# Editing an antibody Fv against an FtsK gamma domain protein

A lone histidine stood out in the binding site, offering a ring for packing and hydrogen bonding on a surface rich in acidic side chains. It belonged to the target, an FtsK gamma domain-containing protein from a Dehalococcoidia bacterium. The binder was an antibody Fv of 222 residues.

Target sequence: MERCEPTALPELVVSFEDTSDADGSISNSNNGDSLFEQAASLAHSQKTLSVSLLQRRLRIGYPRAARLMDELEDEGIVGAGEPGKPRPVL

Starting design: VH: EVQLQQSGPELVKPGASVKMSCKASGYIFRLYYMHWVKQKPGQGLEWIGYINNYNGDTKYNEKFKGKATLTSDKSSSTAYMELSSLTSEDSAVYYCARLGAIGYWGQGTLVTVSA VL: DIVMTQSPATLSVTPGDRVSLSCRASQSISDRLHWYRQKSHESPRLLIKYASTLVSGIPSRFSGSGSGSDFTLSINSVEPEDVGVYYCQNGMELPFTFGSGTKLEIK

The two are predicted to dock like this:
Amino acid sequence: MERCEPTALPELVVSFEDTSDADGSISNSNNGDSLFEQAASLAHSQKTLSVSLLQRRLRIGYPRAARLMDELEDEGIVGAGEPGKPRPVL
Amino acid sequence: EVQLQQSGPELVKPGASVKMSCKASGYIFRLYYMHWVKQKPGQGLEWIGYINNYNGDTKYNEKFKGKATLTSDKSSSTAYMELSSLTSEDSAVYYCARLGAIGYWGQGTLVTVSA
Amino acid sequence: DIVMTQSPATLSVTPGDRVSLSCRASQSISDRLHWYRQKSHESPRLLIKYASTLVSGIPSRFSGSGSGSDFTLSINSVEPEDVGVYYCQNGMELPFTFGSGTKLEIK
């Protein structure tokens, strides 16, 4: 399991700004859910949610995880919070 | 397109209960909370509470604990609110809504409590 | 509970006027302030989220500003269809609370 390897690598680079990188779900929980759907499902089982937890559990990079966190707040699933700190799940 | 279709108006007597519905379409129901808001005629908006459609958890404004009961049915994508022990103070329009920064609202259900 | 105070209660204007509606929170809510308009016999509609972000589909004559506890909704040239009651909402913490509204009327 990798959080982007470092892999970091290039071949991977361009696609990360879109969820169309394929397989969207990389390998462990690909059940056809969108990344937001997976993020919301994860949030519902937590008292607080951090961007790093989204990155690890969804296997995505920081920019995409940060956008998902913002979307979760837009929908009222998580509350406001300070940058870099976990957000409360409402 | 997201739509929240609420059940029709209710005319009820004091002391009775009423249960109204909010059927959602155009999105994955279980992922989003459903909020309920009261508006008495000519007055502002008052948040009643929400239900988490994923796990059934609810949270209520203290003013409505014991008055409102929120439930939902994932299989029909429908949220419900029951109001008990109705009085004239409960006469209002009740909205279901996906609150937060997205702001989708149902059309409202008018409840009139009349002796 | 966070109390949201709106002023003025009623604002009567002529089409084309520039208007500003005020909303004050009883404690800081950062930028978690949302504005709605409710037309007669309709449900509220979100206009501005996070104090200043215009919602898609809302005309650019609407704008919002402010942070902390003082917020303003502006309409730079009022049109007849803008008639309605405008509400601000605390989106910072539960219970969510709304202001008492500003009614916008055309003279």

All structures here were modeled, so every effect on binding should be read as a prediction. Numbering runs sequentially along each chain, and binder residues are marked heavy-chain or light-chain.

At the start, the target's His44 was surrounded by heavy-chain Leu31, Tyr33, Asn52 and Tyr54, while its terminal Leu90 lay against heavy-chain Tyr33 and Tyr50. A run of acidic target residues formed salt bridges: Glu73 with light-chain Arg32, Asp74 with light-chain Lys49, and Glu75 with heavy-chain Arg98. Each round edited the best design so far, called the incumbent, and was compared with it.

## 1. Heavy-chain Arg98His

Heavy-chain Arg98His, in CDR-H3, was strongly disfavored by the calculation. The arginine had formed a salt bridge with target Glu75, and the variant could not be placed reliably on the target. Histidine is shorter and mostly uncharged at neutral pH, so it probably supplied neither the reach nor the charge for that pairing. The starting design remained the incumbent.

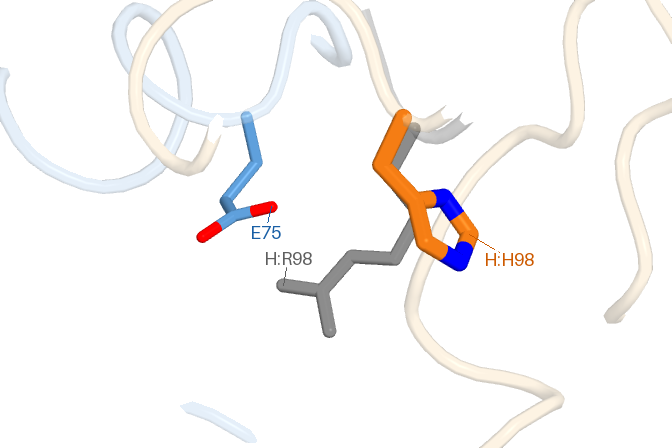
Heavy-chain Arg98His near target Glu75, with the variant overlaid on the earlier pose, the old side chain in gray, the new one in orange and the target's residues in blue. These views use one predicted model apiece and draw its polar contacts as dashes; the discussion ignores those that don't recur across predictions.

## 2. Heavy-chain Tyr54Trp and light-chain Arg32Pro

With heavy-chain Tyr54Trp and light-chain Arg32Pro together, predicted affinity fell. The CDR-H2 tyrosine had rested against target Ser41 and His44, while the CDR-L1 arginine had paired with target Glu73 and touched Ala80. No trustworthy pose emerged for the variant. Proline removes the charge and constrains the backbone, and tryptophan needs more room than tyrosine, so either edit could have been responsible. Neither was kept.

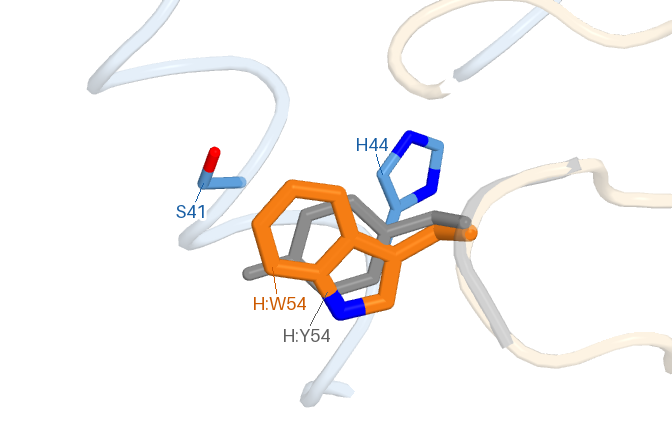
Heavy-chain Tyr54Trp beside target Ser41 and His44, with the variant overlaid on the earlier pose.

## 3. Heavy-chain Arg98Lys

Heavy-chain Arg98Lys was predicted to be deleterious and was dropped. Lysine preserved the positive charge that had faced target Glu75, but the model was too uncertain to show whether a salt bridge survived. The penalty was milder than with histidine, which suggested that charge mattered and that arginine's longer reach and forked hydrogen-bonding group mattered as well.

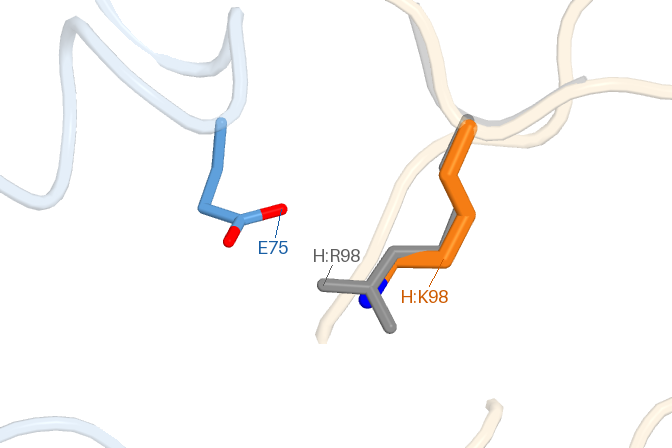
Heavy-chain Arg98Lys and target Glu75, with the variant superimposed on the earlier pose.

## 4. Heavy-chain Leu99Lys and Ala101Tyr

The heavy-chain edits Leu99Lys and Ala101Tyr, both in CDR-H3, were predicted to be neutral as a pair. The leucine had only grazed target Asp74 and Glu75, whereas the lysine lay against Glu75 without forming a salt bridge. The tyrosine kept alanine's contact with Asp74 but lost the hydrogen bond between their backbones. A gain may have offset a loss, or both may have been unimportant. The incumbent stood.

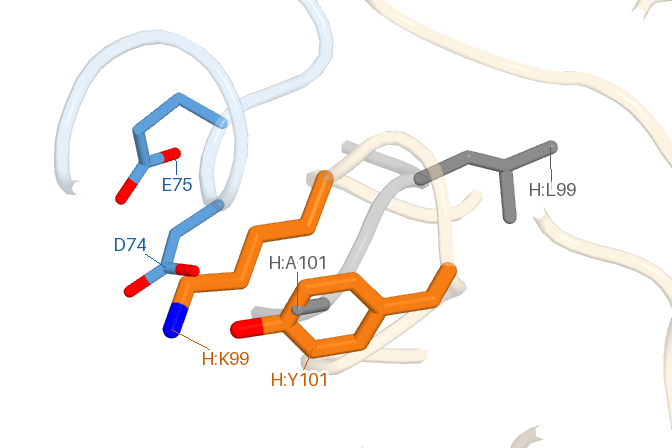
Heavy-chain Ala101Tyr and Leu99Lys with target Asp74 and Glu75.

## 5. Heavy-chain Leu99Ile and light-chain Tyr50Phe

Combining heavy-chain Leu99Ile with light-chain Tyr50Phe was predicted to destabilize the complex severely. The leucine had made only marginal contact, while the CDR-L2 tyrosine had leaned on target Glu73 and hydrogen-bonded to Asp74. Phenylalanine lacks the hydroxyl and would present a nonpolar ring to those acids, and isoleucine's branch near the backbone might have disturbed CDR-H3. With no dependable pose and two simultaneous edits, the cause stayed unresolved, and both were discarded.

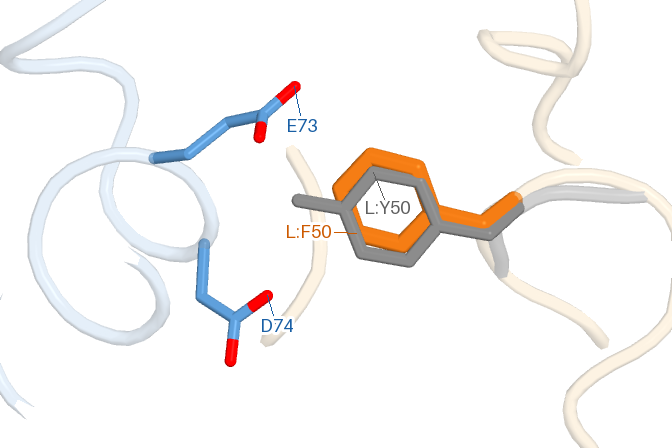
Light-chain Tyr50Phe near target Glu73 and Asp74, with the variant overlaid on the earlier pose.

## 6. Heavy-chain Tyr54Gln

Heavy-chain Tyr54Gln left predicted affinity about where it had been. Tyrosine had contacted both Ser41 and His44 on the target helix, and glutamine retained only His44. The aromatic ring and its contact with Ser41 therefore seemed dispensable, at least when a flexible polar side chain still reached the histidine. The edit was not carried forward.

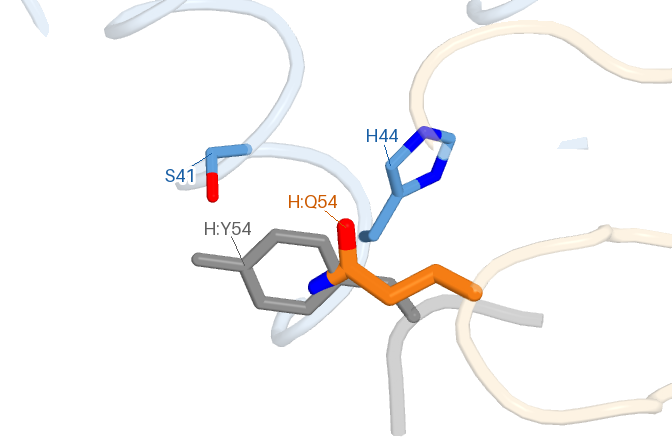
Heavy-chain Tyr54Gln alongside target Ser41 and His44.

## 7. Heavy-chain Ile28Arg

Heavy-chain Ile28Arg, in CDR-H1, was neither favored nor disfavored by the calculation. Arginine maintained isoleucine's packing against target Glu37 and added salt bridges to Asp33 and Glu37, while heavy-chain Leu31 lost touch with target Ala40. The new ion pairs may only have repaid that loss and the cost of stripping water from charged groups. The incumbent kept its isoleucine.

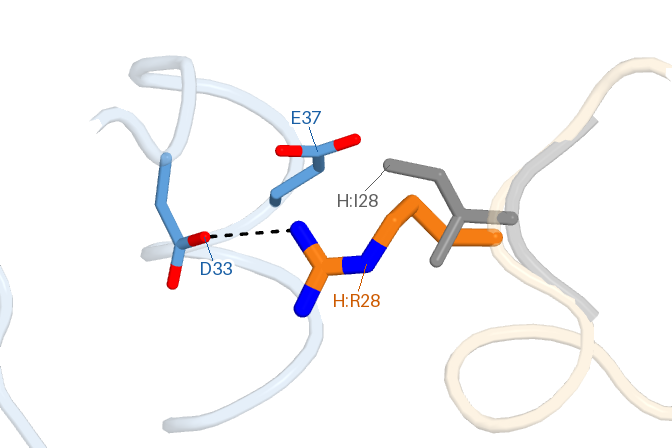
Heavy-chain Ile28Arg with target Asp33 and Glu37.

## 8. Light-chain Tyr50Asn

Light-chain Tyr50Asn was roughly level with the incumbent by the score and was not adopted. The smaller asparagine gave up the packing on target Glu73 and the hydrogen bond to Asp74, which it now merely brushed. Those contacts appeared to contribute little on balance, so losing the hydrogen bond was unlikely to be the whole explanation for round 5.

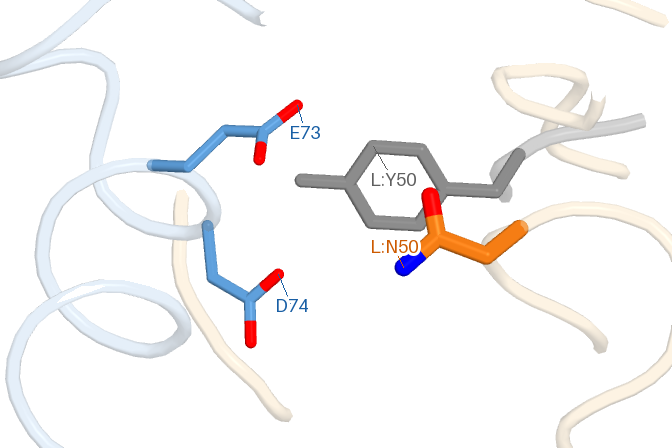
Light-chain Tyr50Asn next to target Glu73 and Asp74.

## 9. Heavy-chain Ile102Thr

With heavy-chain Ile102Thr, predicted affinity rose, and the variant became the incumbent. Both side chains sat against target Asp74 and Glu75, so the contacts alone did not explain the gain. A plausible inference was that a smaller, hydroxyl-bearing residue in CDR-H3 made a better neighbor for the carboxylates than a wholly nonpolar one, although no new hydrogen bond appeared.

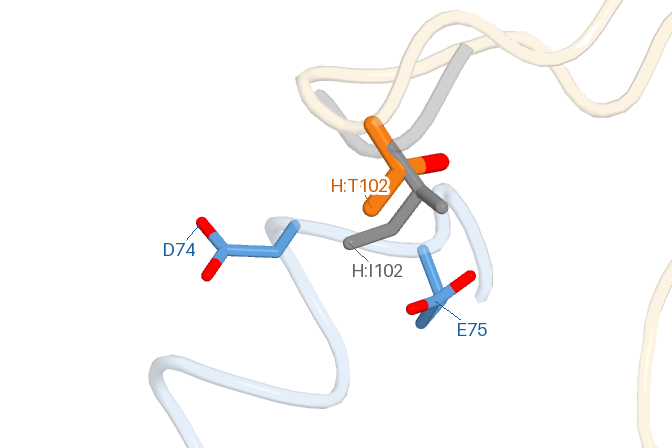
Heavy-chain Ile102Thr beside target Asp74 and Glu75.

## 10. Heavy-chain Tyr32His and Ala101Gly

Heavy-chain Tyr32His and Ala101Gly were together predicted to be highly deleterious. In CDR-H1, histidine preserved tyrosine's packing against target Phe36 and Glu75 and added a hydrogen bond to Glu75. Glycine lost alanine's packing against target Asp74 but held the backbone hydrogen bond, and light-chain Lys49 regained the salt bridge to Asp74 seen at the start. These modest shifts did not account for so large a penalty, and the pair was rejected.

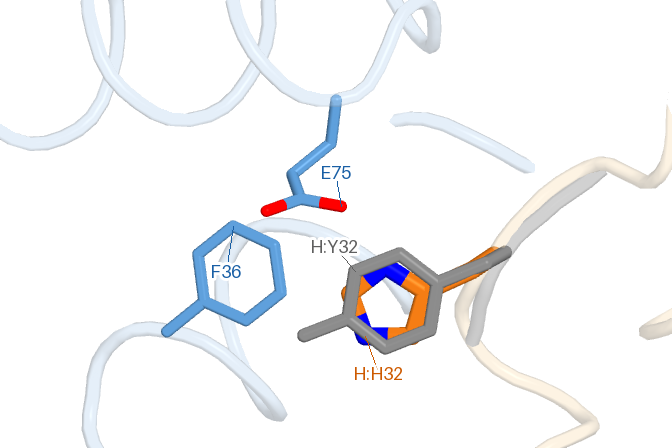
Heavy-chain Tyr32His with target Phe36 and Glu75.

## 11. Heavy-chain Arg30Leu

Heavy-chain Arg30Leu was far inferior by the score. This CDR-H1 position made only glancing contact with target His44 before and after, leaving the result unexplained by direct contacts. The arginine may have helped through longer-range attraction to the acidic target, or by supporting the loop's shape. It stayed in the incumbent.

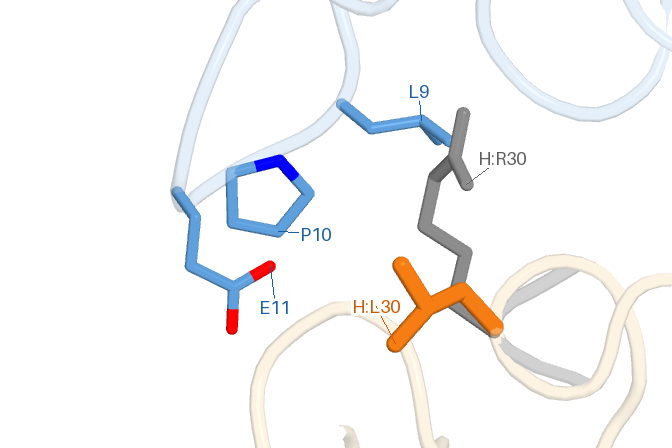
Heavy-chain Arg30Leu with target Leu9, Pro10 and Glu11, with the old binder overlaid on the new pose.

## 12. Light-chain Arg32Thr

After light-chain Arg32Thr, predicted affinity fell sharply. Arginine had bridged to target Glu73 and rested on Ala80, despite lying near the positive charge of target Arg87. Threonine scarcely reached Glu73 or Ala80, and heavy-chain Thr102 also lost its contact with target Asp74. Any relief from repulsion was apparently outweighed by the lost interactions, so the incumbent was unchanged.

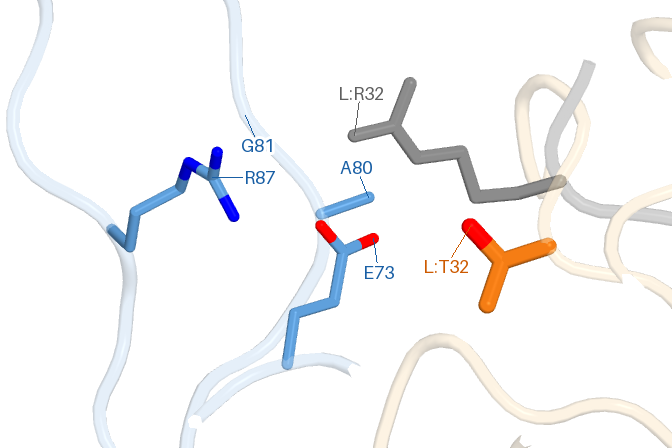
Light-chain Arg32Thr among target Glu73, Ala80, Gly81 and Arg87.

## 13. Light-chain Arg32Tyr

Light-chain Arg32Tyr was heavily disfavored by the calculation and was set aside. The modeled arrangement was too uncertain to assign new contacts, but a neutral ring could not have reproduced the salt bridge to target Glu73. Since both a small and a large uncharged residue had fared badly, the position seemed to need a long, positively charged side chain.

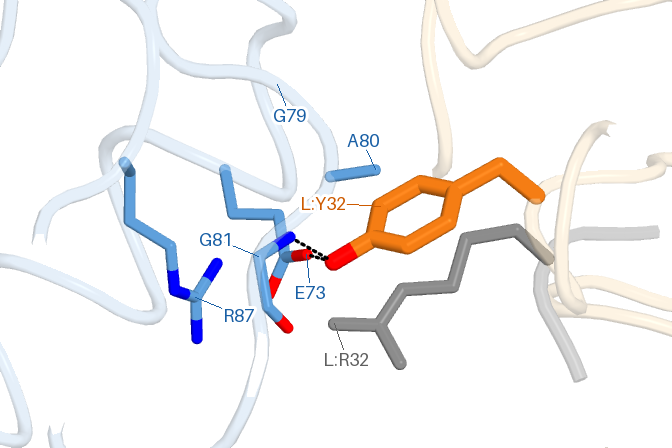
Light-chain Arg32Tyr with target Glu73, Gly79, Ala80, Gly81 and Arg87.

## 14. Heavy-chain Tyr33Leu and Ala101Gly

Heavy-chain Tyr33Leu combined with Ala101Gly was predicted to stabilize the complex, and both edits entered the incumbent. In CDR-H1, leucine still lay against target Leu90 but gave up tyrosine's contact with His44 and its hydrogen bond to the Leu90 backbone. Heavy-chain Asn52 picked up a hydrogen bond to that backbone.

Around target Asp74, glycine kept the backbone hydrogen bond and shed alanine's packing. Light-chain Lys49 recovered its salt bridge there, while heavy-chain Thr102 lost its contact and light-chain Tyr50 its hydrogen bond. The smaller side chains may have let the surfaces settle together differently. Neither edit could be credited alone, particularly as the same glycine had been part of the disfavored pair in round 10.

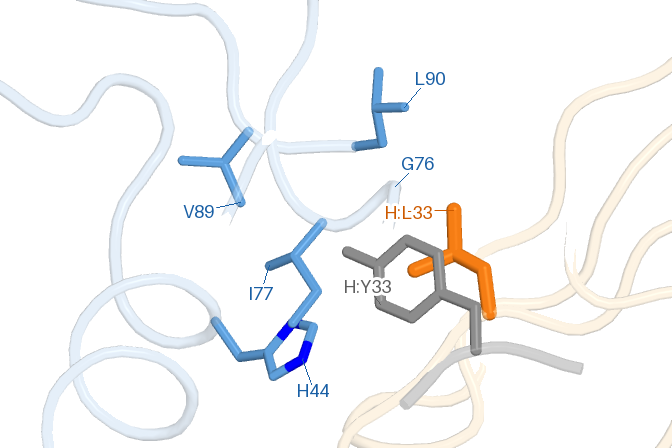
Heavy-chain Tyr33Leu with target His44, Gly76, Ile77, Val89 and Leu90.

## 15. Heavy-chain Gly101Asp

Heavy-chain Gly101Asp was predicted to destabilize the complex greatly. Aspartate touched target Asp74, but it lost the backbone hydrogen bond and placed a negative charge beside both Asp74 and Glu75. Heavy-chain Tyr32 also parted from target Ile77, and heavy-chain Thr102 from Glu75. Repulsion was a likelier cause than size, since a much larger tyrosine had been tolerated here within the round 4 pair. Glycine was retained.

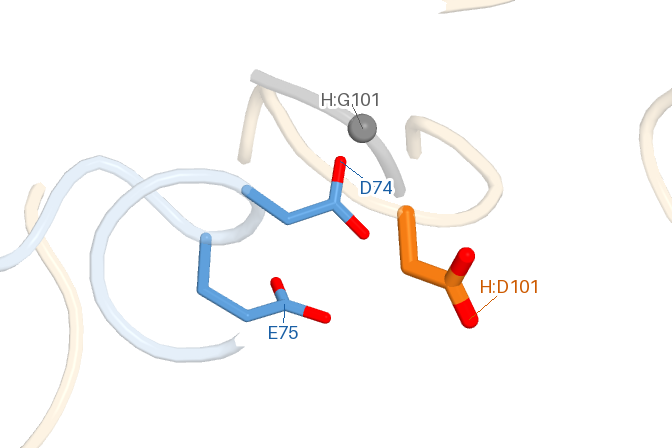
Heavy-chain Gly101Asp near target Asp74 and Glu75, with the old binder superimposed on the new pose.

## 16. Heavy-chain Tyr32His and light-chain Met92Tyr

Heavy-chain Tyr32His with light-chain Met92Tyr was predicted to be neutral, and neither edit was taken up. Histidine stayed against target Phe36 and Glu75 but no longer reached Ile77. In CDR-L3, tyrosine settled onto target Ala80, which methionine had only skimmed, and light-chain Tyr50 regained its hydrogen bond to target Asp74. Gains on the light chain may have balanced a loss on the heavy chain, though the edits were not tested separately.

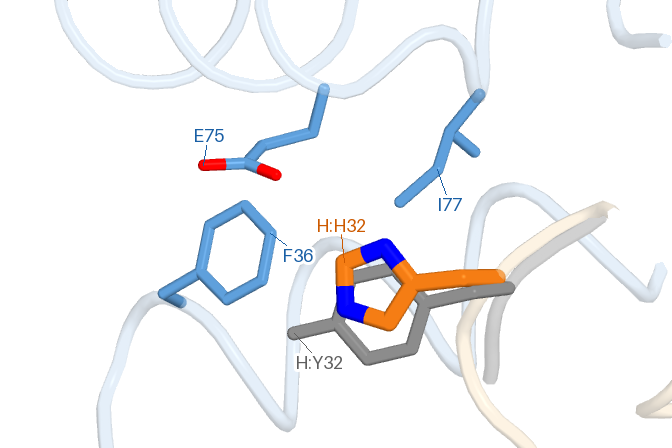
Heavy-chain Tyr32His beside target Phe36, Glu75 and Ile77.

## The resulting design

The best design came from round 14 and carried heavy-chain Tyr33Leu, Ala101Gly and Ile102Thr. It was far superior to the start by the score, although its interface was predicted with only moderate confidence.

Final design: VH: EVQLQQSGPELVKPGASVKMSCKASGYIFRLYLMHWVKQKPGQGLEWIGYINNYNGDTKYNEKFKGKATLTSDKSSSTAYMELSSLTSEDSAVYYCARLGGTGYWGQGTLVTVSA VL: DIVMTQSPATLSVTPGDRVSLSCRASQSISDRLHWYRQKSHESPRLLIKYASTLVSGIPSRFSGSGSGSDFTLSINSVEPEDVGVYYCQNGMELPFTFGSGTKLEIK

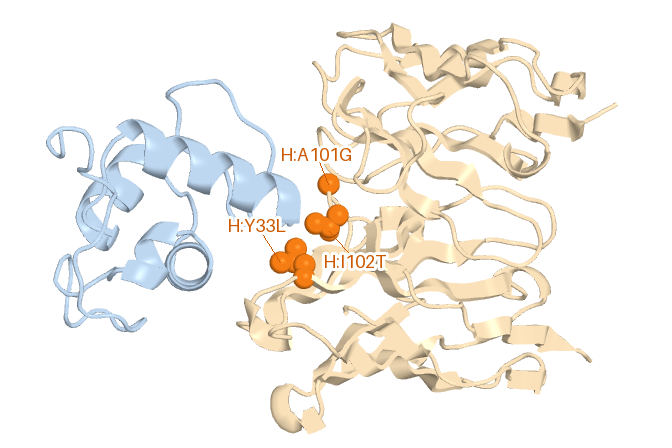
The whole final complex, with the target in pale blue, the binder in pale orange and the side chains that differ from the start as orange spheres.

## What the target wanted from a binder

The predictions most clearly favored arginines facing the acidic stretch: heavy-chain Arg98 for target Glu75, where even lysine fell short, and light-chain Arg32 for Glu73. Light-chain Lys49 paired with target Asp74 but was never edited. Nearby, the calculation favored small, uncharged residues in CDR-H3, namely heavy-chain Thr102 and, alongside heavy-chain Leu33, Gly101 with its backbone bonded to Asp74.

The rest of the modeled interface lay mainly on the heavy chain. Heavy-chain Tyr32 covered target Phe36, Glu75 and Ile77, heavy-chain Leu33 and Tyr50 gave target Leu90 a nonpolar surface, and heavy-chain Leu31 and Asn52 hydrogen-bonded to target His44. Heavy-chain positions 28 and 54 and light-chain position 50 each accepted a polar or charged replacement without predicted gain.

The predictions argued against placing an acid at heavy-chain position 101, replacing either bridging arginine, or trading heavy-chain Arg30 for leucine despite its faint contact. Extra salt bridges and hydrogen bonds did not guarantee higher predicted affinity. The favored designs kept the existing positive charges and used smaller side chains at a few interface positions.